The starting design was a 121-residue nanobody directed at a lipocalin-like domain-containing protein from Hoylesella marshii.

Target sequence: MWHLEHIDTLATGGTCSLAKQRLFWSFQGRLLDLSDKDNNHRHCLARFLHQEDSLKLHSPYEYDREHGDKPLTAPTLLIPYGIGSLQEGFRVESLSSSKLILRSKHLQLRLRKF

Starting nanobody: QVQLVESGGRLVQTGGSLRLSCAASGDTSRIYIMGWFRQAPGKEREFVAAIQVKRDITYYADSVAGRFTISRDNAKNTVALQMNSLKPEDTAIYYCAAYALKRRGRYEEYWGQGTQVTVSS

Predicted complex (target, then binder):
């Protein structure tokens, strides 16, 4: 389980700290679980493929116990987790036992092992 | 409730620029994302751009990245979409959207009436 701690905006050099938020990325088999432990943002899932320095996400859906899972048609529910596309690509800039740094076209995400 | 009012849509030539604006009113304190969608005739509504309101983190569809810029005016609960290097395929009705947090992980979506953008050859 990876705590999303920072989102950096590449074009401006700006940084947003999320260290006080409880937003998590969890890789479980072929699924990425996106959860908010404070229950402010929707629980979402996506399929992922990790190959060398590439992490690709696709087929995201909203987890909904009561009404069944709903495929997403726009990235708006993913945005709090630093994901801006239904088919999102990241370069894995760093991966260690404690840190994960991902770079998309416009953002850098800095995650820490929880 | 939240009301969204778009403005700025018009006819422009290919290669031109246009700025859309969206003003939010009503109970805006819980809005966490504002954004733009568009719908061309015979096509489904598609995502264009969004901003996390209180964090100023921006997101763009691949088709508009590098040409469009979303921004926020903190004082007015207003978001703008600066559209540069316009192409005929950008022709659509542009809708403002807002996403507000509710209790227990729920949210509400609010939509404007839309503003027409037409890009001529």
């Amino acid at each position: 389980m990876w705590h999303l701690e920072h989102i950096d905006t590449l074009a401006t050099g700006g940084t947003c700290s999320l260290a006080k938020q409880r937003l998590f990325w969890s890789f479980q088999g072929r699924l990425l679980d996106l959860s908010d432990k404070d229950n402010n943002h929707r629980h979402c899932l996506a399929r992922f493929l990790h190959q060398e320095d590439s992490l690709k996400l696709h087929s995201p859906y909203e987890y909904d116990r009561e009404h069944g899972d709903k495929p997403l048609t726009a990235p708006t529910l993913l945005i709090p987790y630093g994901i801006g596309s239904l088919q999102e690509g990241f370069r894995v800039e760093s991966l260690s036992s404690s840190k994960l740094i991902l770079r998309s076209k416009h953002l850098q995400l800095r995650l820490r092992k929880f | 409730q939240v009301q969204l009012v778009e403005s700025g849509g018009r006819l422009v030539q290919t290669g031109g620029s246009l700025r859309l604006s969206c003003a939010a009113s009503g109970d805006t304190s819980r809005i966490y994302i504002m954004g733009w969608f568009r719908q061309a005739p015979g096509k489904e509504r598609e995502f264009v751009a969004a901003i996390q309101v209180k964090r100023d983190i921006t997101y763009y569809a691949d088709s508009v990245a590098g040409r469009f810029t979303i921004s926020r005016d903190n004082a007015k609960n207003t978001v703008a979409l600066q559209m540069n290097s316009l192409k005929p395929e950008d022709t659509a009705i542009y809708y403002c959207a807002a996403y507000a947090l509710k209790r227990r992980g729920r949210y509400e979506e609010y939509w404007g009436q839309g503003t027409q953008v037409t890009v001529s050859s």

Residues are numbered sequentially along each chain, without an antibody numbering scheme. All structures and effects on binding were computed from how a structure prediction model judged the interface, and none was measured.

The nanobody's CDR2 lay across the target's strand residues Ile7, Cys16 and Leu107, with binder Gln52 and Tyr59 hydrogen bonding to the backbone of target Ile79. CDR1 and the framework residues Phe37 and Phe47 covered much of the partly helical target stretch from Ala74 to Pro80, while CDR3 met both that stretch and the loop from Asn39 to Arg42. Every swap below was made in the nanobody and compared with the best design so far.

## Round 1: Ile57 to Phe

Swapping Ile57 to Phe in CDR2 gave a far poorer predicted binder. The isoleucine had rested against target Ile7, Cys16 and Leu107, whereas the variant could not be placed confidently. A rigid ring may be too bulky for this hydrophobic patch.

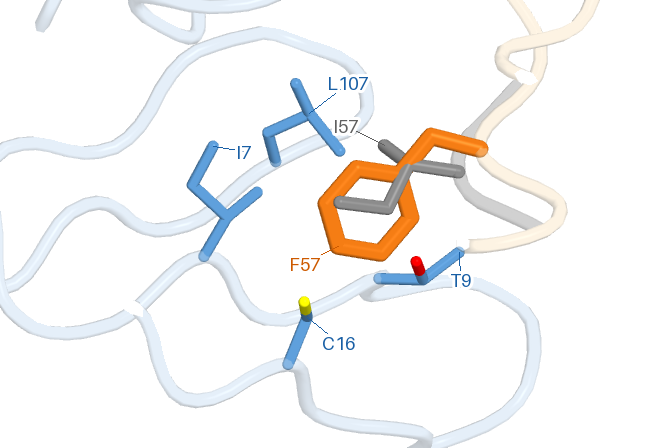
Ile57 to Phe beside target Ile7, Thr9, Cys16 and Leu107, with the old side chain in gray, the new in orange and the target's residues in blue. Each close-up shows one of several predicted models, with close polar atoms joined by dashes; a bond that most other predictions lack is treated as absent in the text.

## Round 2: Ile57 to Tyr

With Ile57 changed to Tyr, the design ranked far lower. Again no reliable binding arrangement emerged. Tyrosine adds a hydroxyl to the same ring, so aromatic bulk was the likely shared problem.

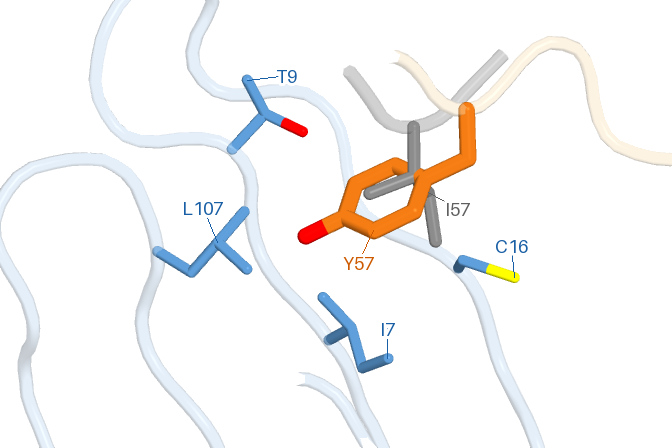
Ile57 to Tyr, shown with target Ile7, Thr9, Cys16 and Leu107.

## Round 3: Ile33 to Val

The CDR1 swap Ile33 to Val underperformed in silico. Isoleucine had fitted against target Thr76, Ile79 and Pro80, but valine, one carbon smaller, only grazed the first two. In this setting the shorter side chain apparently left the packing loose.

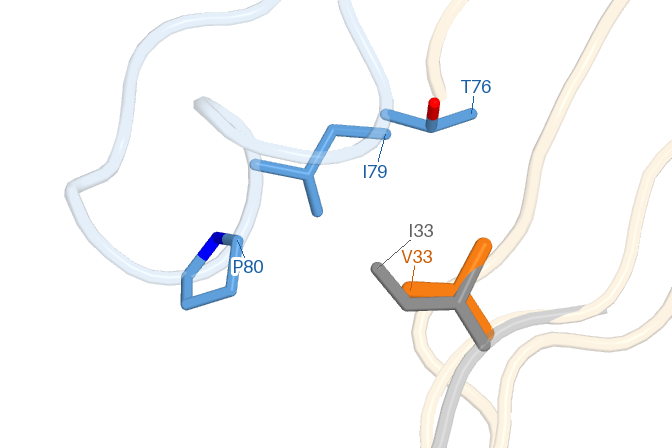
Ile33 to Val near target Thr76, Ile79 and Pro80.

## Round 4: Tyr59 to Leu

Tyr59 to Leu, in CDR2, was predicted to bind much worse. Besides its hydrogen bond to the target backbone, tyrosine had contacted Ile79, Ile83, Gly84 and Leu107. Leucine offers no polar group, which may have mattered, although the modelled complex was too uncertain to show this.

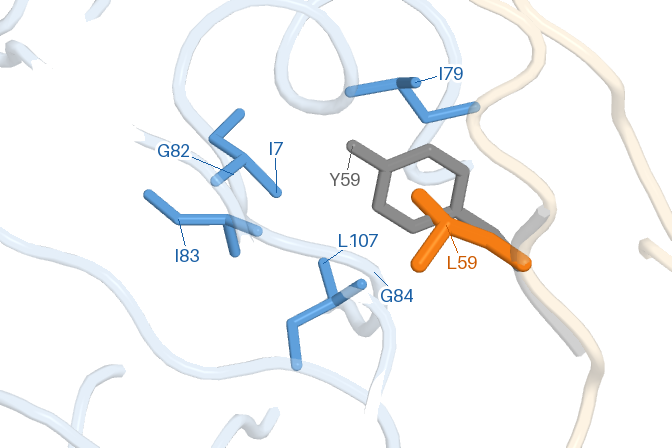
Tyr59 to Leu among target Ile7, Ile79, Gly82, Ile83, Gly84 and Leu107.

## Round 5: Arg55 to Lys

Replacing Arg55 with Lys in CDR2 produced a better predicted binder, and the swap was kept. Arginine had lain against target Cys16, Leu18 and Gln21, and lysine retained the first two. Its slimmer tip may fit more easily while preserving the positive charge and flexible hydrocarbon stem.

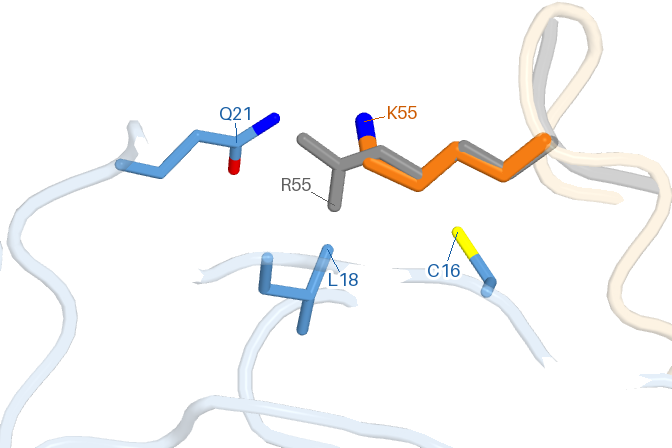
Arg55 to Lys alongside target Cys16, Leu18 and Gln21.

## Round 6: Tyr59 to Trp

Tyr59 to Trp underperformed by a wide margin in silico. Tyrosine's contacts around target Ile79 and Gly84 gave way to an uncertain placement. Aromatic character was evidently insufficient, perhaps because tryptophan is larger and, like leucine, lacks a hydroxyl.

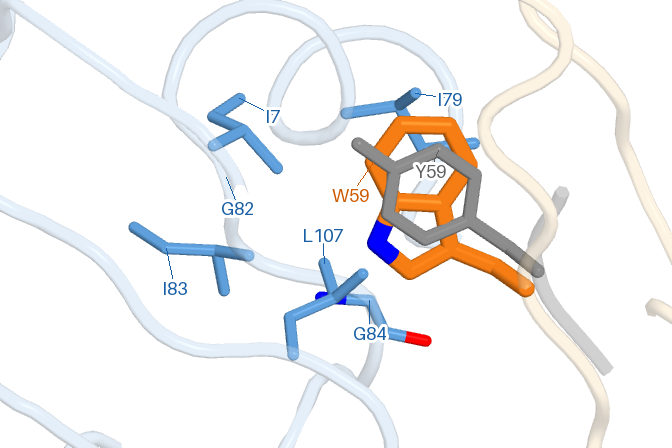
Tyr59 to Trp, with target Ile7, Ile79, Gly82, Ile83, Gly84 and Leu107.

## Round 7: Glu108 to Asp

After the CDR3 swap Glu108 to Asp, the design ranked higher and became the best design so far. Neither acidic residue touched the target consistently, so the contacts do not explain the gain.

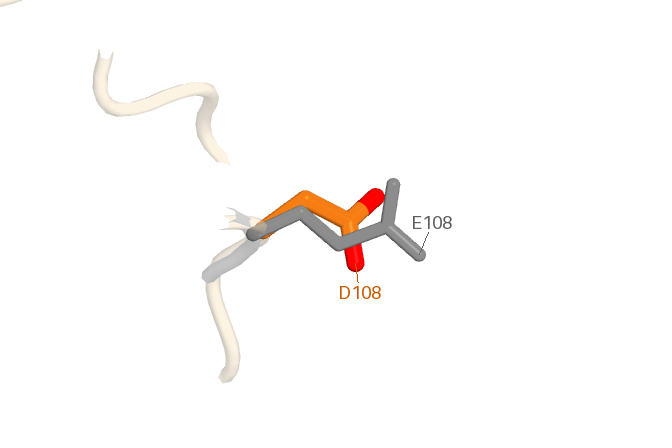
Glu108 to Asp, with no target residue close enough to draw.

## Round 8: Lys55 to Tyr

Changing Lys55 to Tyr made the design a much poorer predicted binder. Lysine, by now also hydrogen bonded to target Gln21, had covered Cys16 and Leu18. Tyrosine kept only Cys16, and binder Gln52 lost its bond to the Ile79 backbone. A stiff, uncharged ring seems to have unsettled CDR2 beyond its own position.

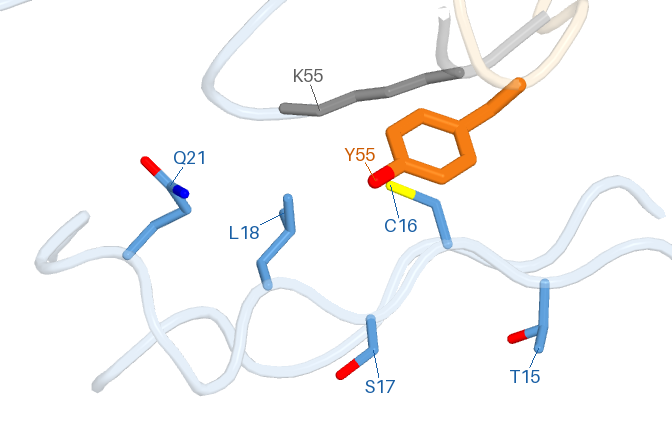
Lys55 to Tyr beside target Thr15, Cys16, Ser17, Leu18 and Gln21.

## Round 9: Lys102 to Leu

Lys102 to Leu, in CDR3, left the ranking about the same and was not adopted. Both side chains merely brushed target Asn40, suggesting that charge mattered little at this edge of the interface.

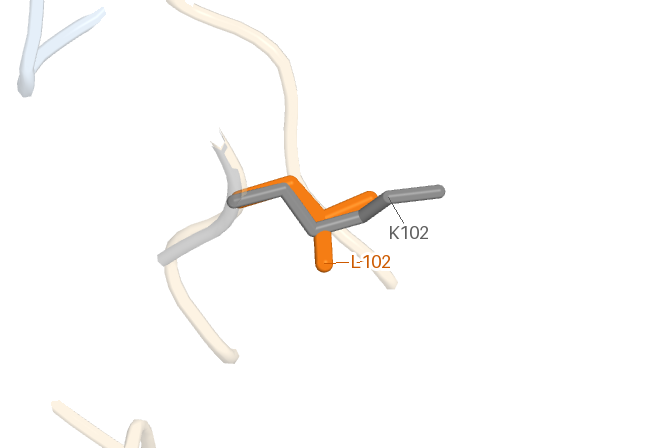
Lys102 to Leu, with no target residue near enough to show.

## Round 10: Ile33 to Val

Tried on the design carrying Lys55 and Asp108, Ile33 to Val was predicted to bind about equally well. Valine kept target Ile79 but lost Thr76 and Pro80. Binder Phe37 and Phe47 now reached Thr76, and Tyr99 hydrogen bonded to it, possibly supplying compensation not seen in round 3. Isoleucine stayed.

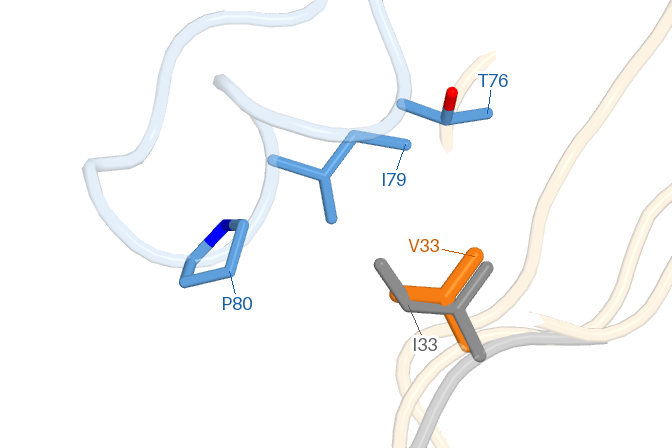
Ile33 to Val against target Thr76, Ile79 and Pro80.

## Round 11: Arg104 to Thr

The design with Arg104 swapped to Thr in CDR3 ranked lower. Arginine's backbone had hydrogen bonded to that of target Asn39, whereas threonine made no lasting contact, although binder Tyr107 gained packing against Arg42. Since the lost bond involved no side chain, the branched threonine may have altered the loop's shape.

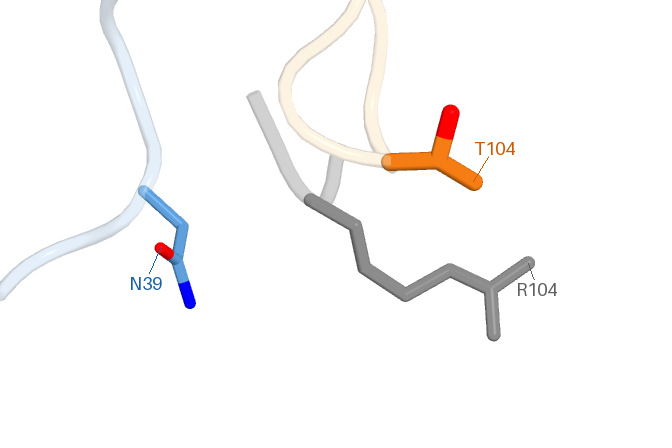
Arg104 to Thr near target Asn39.

## Round 12: Thr28 to Ile

Thr28 to Ile, in CDR1, performed much like the best design so far in silico and was set aside. Neither residue engaged the target steadily, so the added hydrophobic surface presumably had nothing to cover.

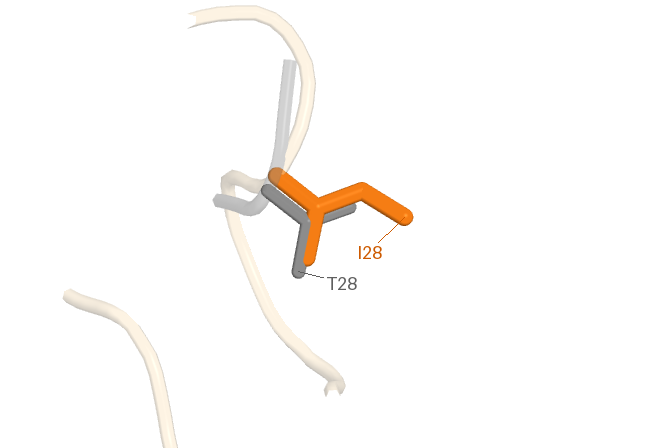
Thr28 to Ile, with no target residue within drawing range.

## Round 13: Tyr59 to Thr

With Tyr59 swapped to Thr, the nanobody outperformed the best design so far in silico and replaced it. Threonine still touched target Ile79 and Gly84 but gave up Ile83, Leu107 and the hydrogen bond, so those were dispensable here. Unlike leucine and tryptophan, which were tried on earlier designs, it is small and retains a hydroxyl. Either property might suit a position beside exposed target backbone.

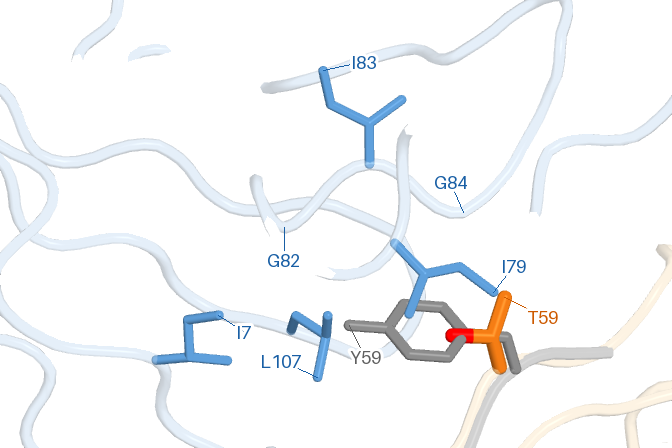
Tyr59 to Thr among target Ile7, Ile79, Gly82, Ile83, Gly84 and Leu107.

## Round 14: Gln52 to Ile

Gln52 to Ile, in CDR2, was predicted to bind worse. Isoleucine still leaned on target Ile79 but could not reproduce glutamine's hydrogen bond to its backbone. Binder Ile33 also lost contact with Ile79, and Leu101 with His41. New hydrogen bonds from binder Thr59 to the Gly84 backbone and from Tyr107 to His41 apparently did not compensate.

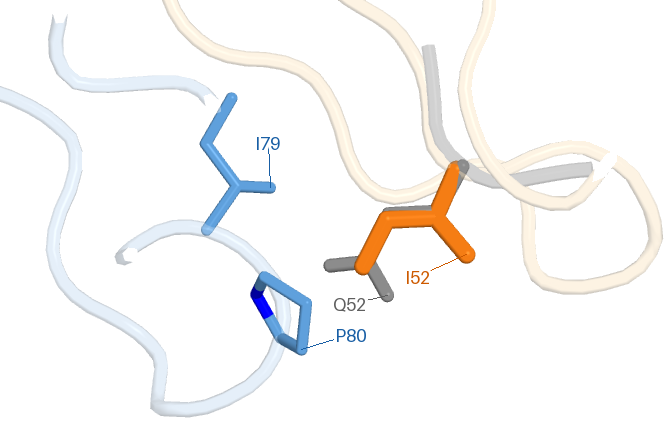
Gln52 to Ile beside target Ile79 and Pro80.

## Round 15: Tyr99 to Trp

The ranking was essentially unchanged by Tyr99 to Trp in CDR3, and tyrosine was retained. Either ring rested on target Thr76, suggesting room for both. A new hydrogen bond from binder Tyr107 to target Glu62 brought no evident advantage.

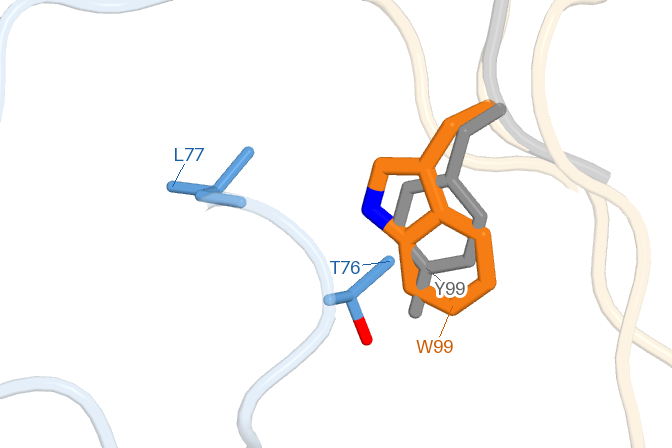
Tyr99 to Trp near target Thr76 and Leu77.

## Round 16: Ile57 to Phe

Introduced alongside Lys55, Thr59 and Asp108, Ile57 to Phe ranked far lower. This time the complex could be modelled, and phenylalanine touched target Ile7 and Leu107 but lost Cys16. The hydrogen bonds from binder Gln52 to Ile79 and from Lys55 to Gln21 both disappeared, consistent with the ring pushing CDR2 out of place.

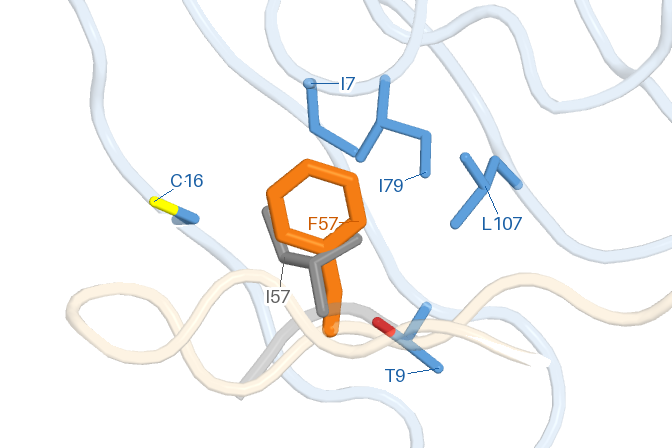
Ile57 to Phe, shown with target Ile7, Thr9, Cys16, Ile79 and Leu107.

The best design overall came from round 13 and combined Arg55 to Lys, Tyr59 to Thr and Glu108 to Asp. It ranked far higher than the starting nanobody, and its interface was predicted with confidence.

Final nanobody: QVQLVESGGRLVQTGGSLRLSCAASGDTSRIYIMGWFRQAPGKEREFVAAIQVKKDITTYADSVAGRFTISRDNAKNTVALQMNSLKPEDTAIYYCAAYALKRRGRYDEYWGQGTQVTVSS

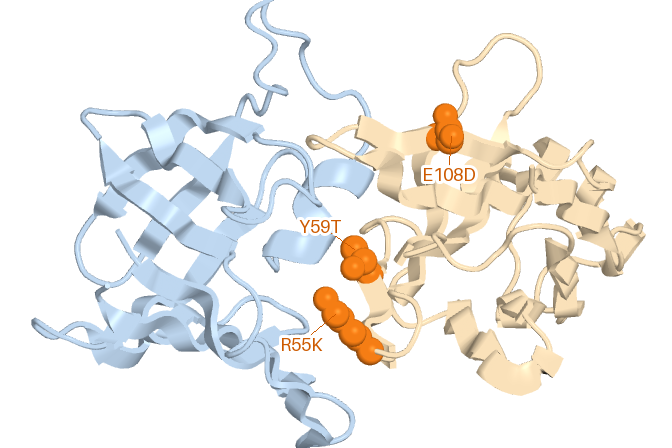
The final complex, with the target in pale blue, the nanobody in pale orange and the side chains that differ from the start as orange spheres.

Against this target, the predictions favor a closely fitted CDR2. Binder position 57 suits a compact aliphatic residue such as isoleucine over target Ile7, Cys16 and Leu107. Position 55 suits a flexible lysine spanning Cys16, Leu18 and Gln21, position 52 a glutamine bonding to the Ile79 backbone, and position 59 a small, polar threonine beside Ile79 and Gly84.

Elsewhere, Ile33 is the safer choice over the target's helical stretch, and either tyrosine or tryptophan serves at position 99. Binder Tyr32, Phe37, Phe47, Leu101, Gly105 and Tyr107 also lined the interface but were never varied. Aspartate is favored at 108 for unexplained reasons, while the swaps at 28 and 102 made little difference. The predictions disfavor aromatic rings at 55 and 57, leucine or tryptophan at 59, isoleucine at 52, and threonine at 104, where arginine accompanied backbone pairing with target Asn39.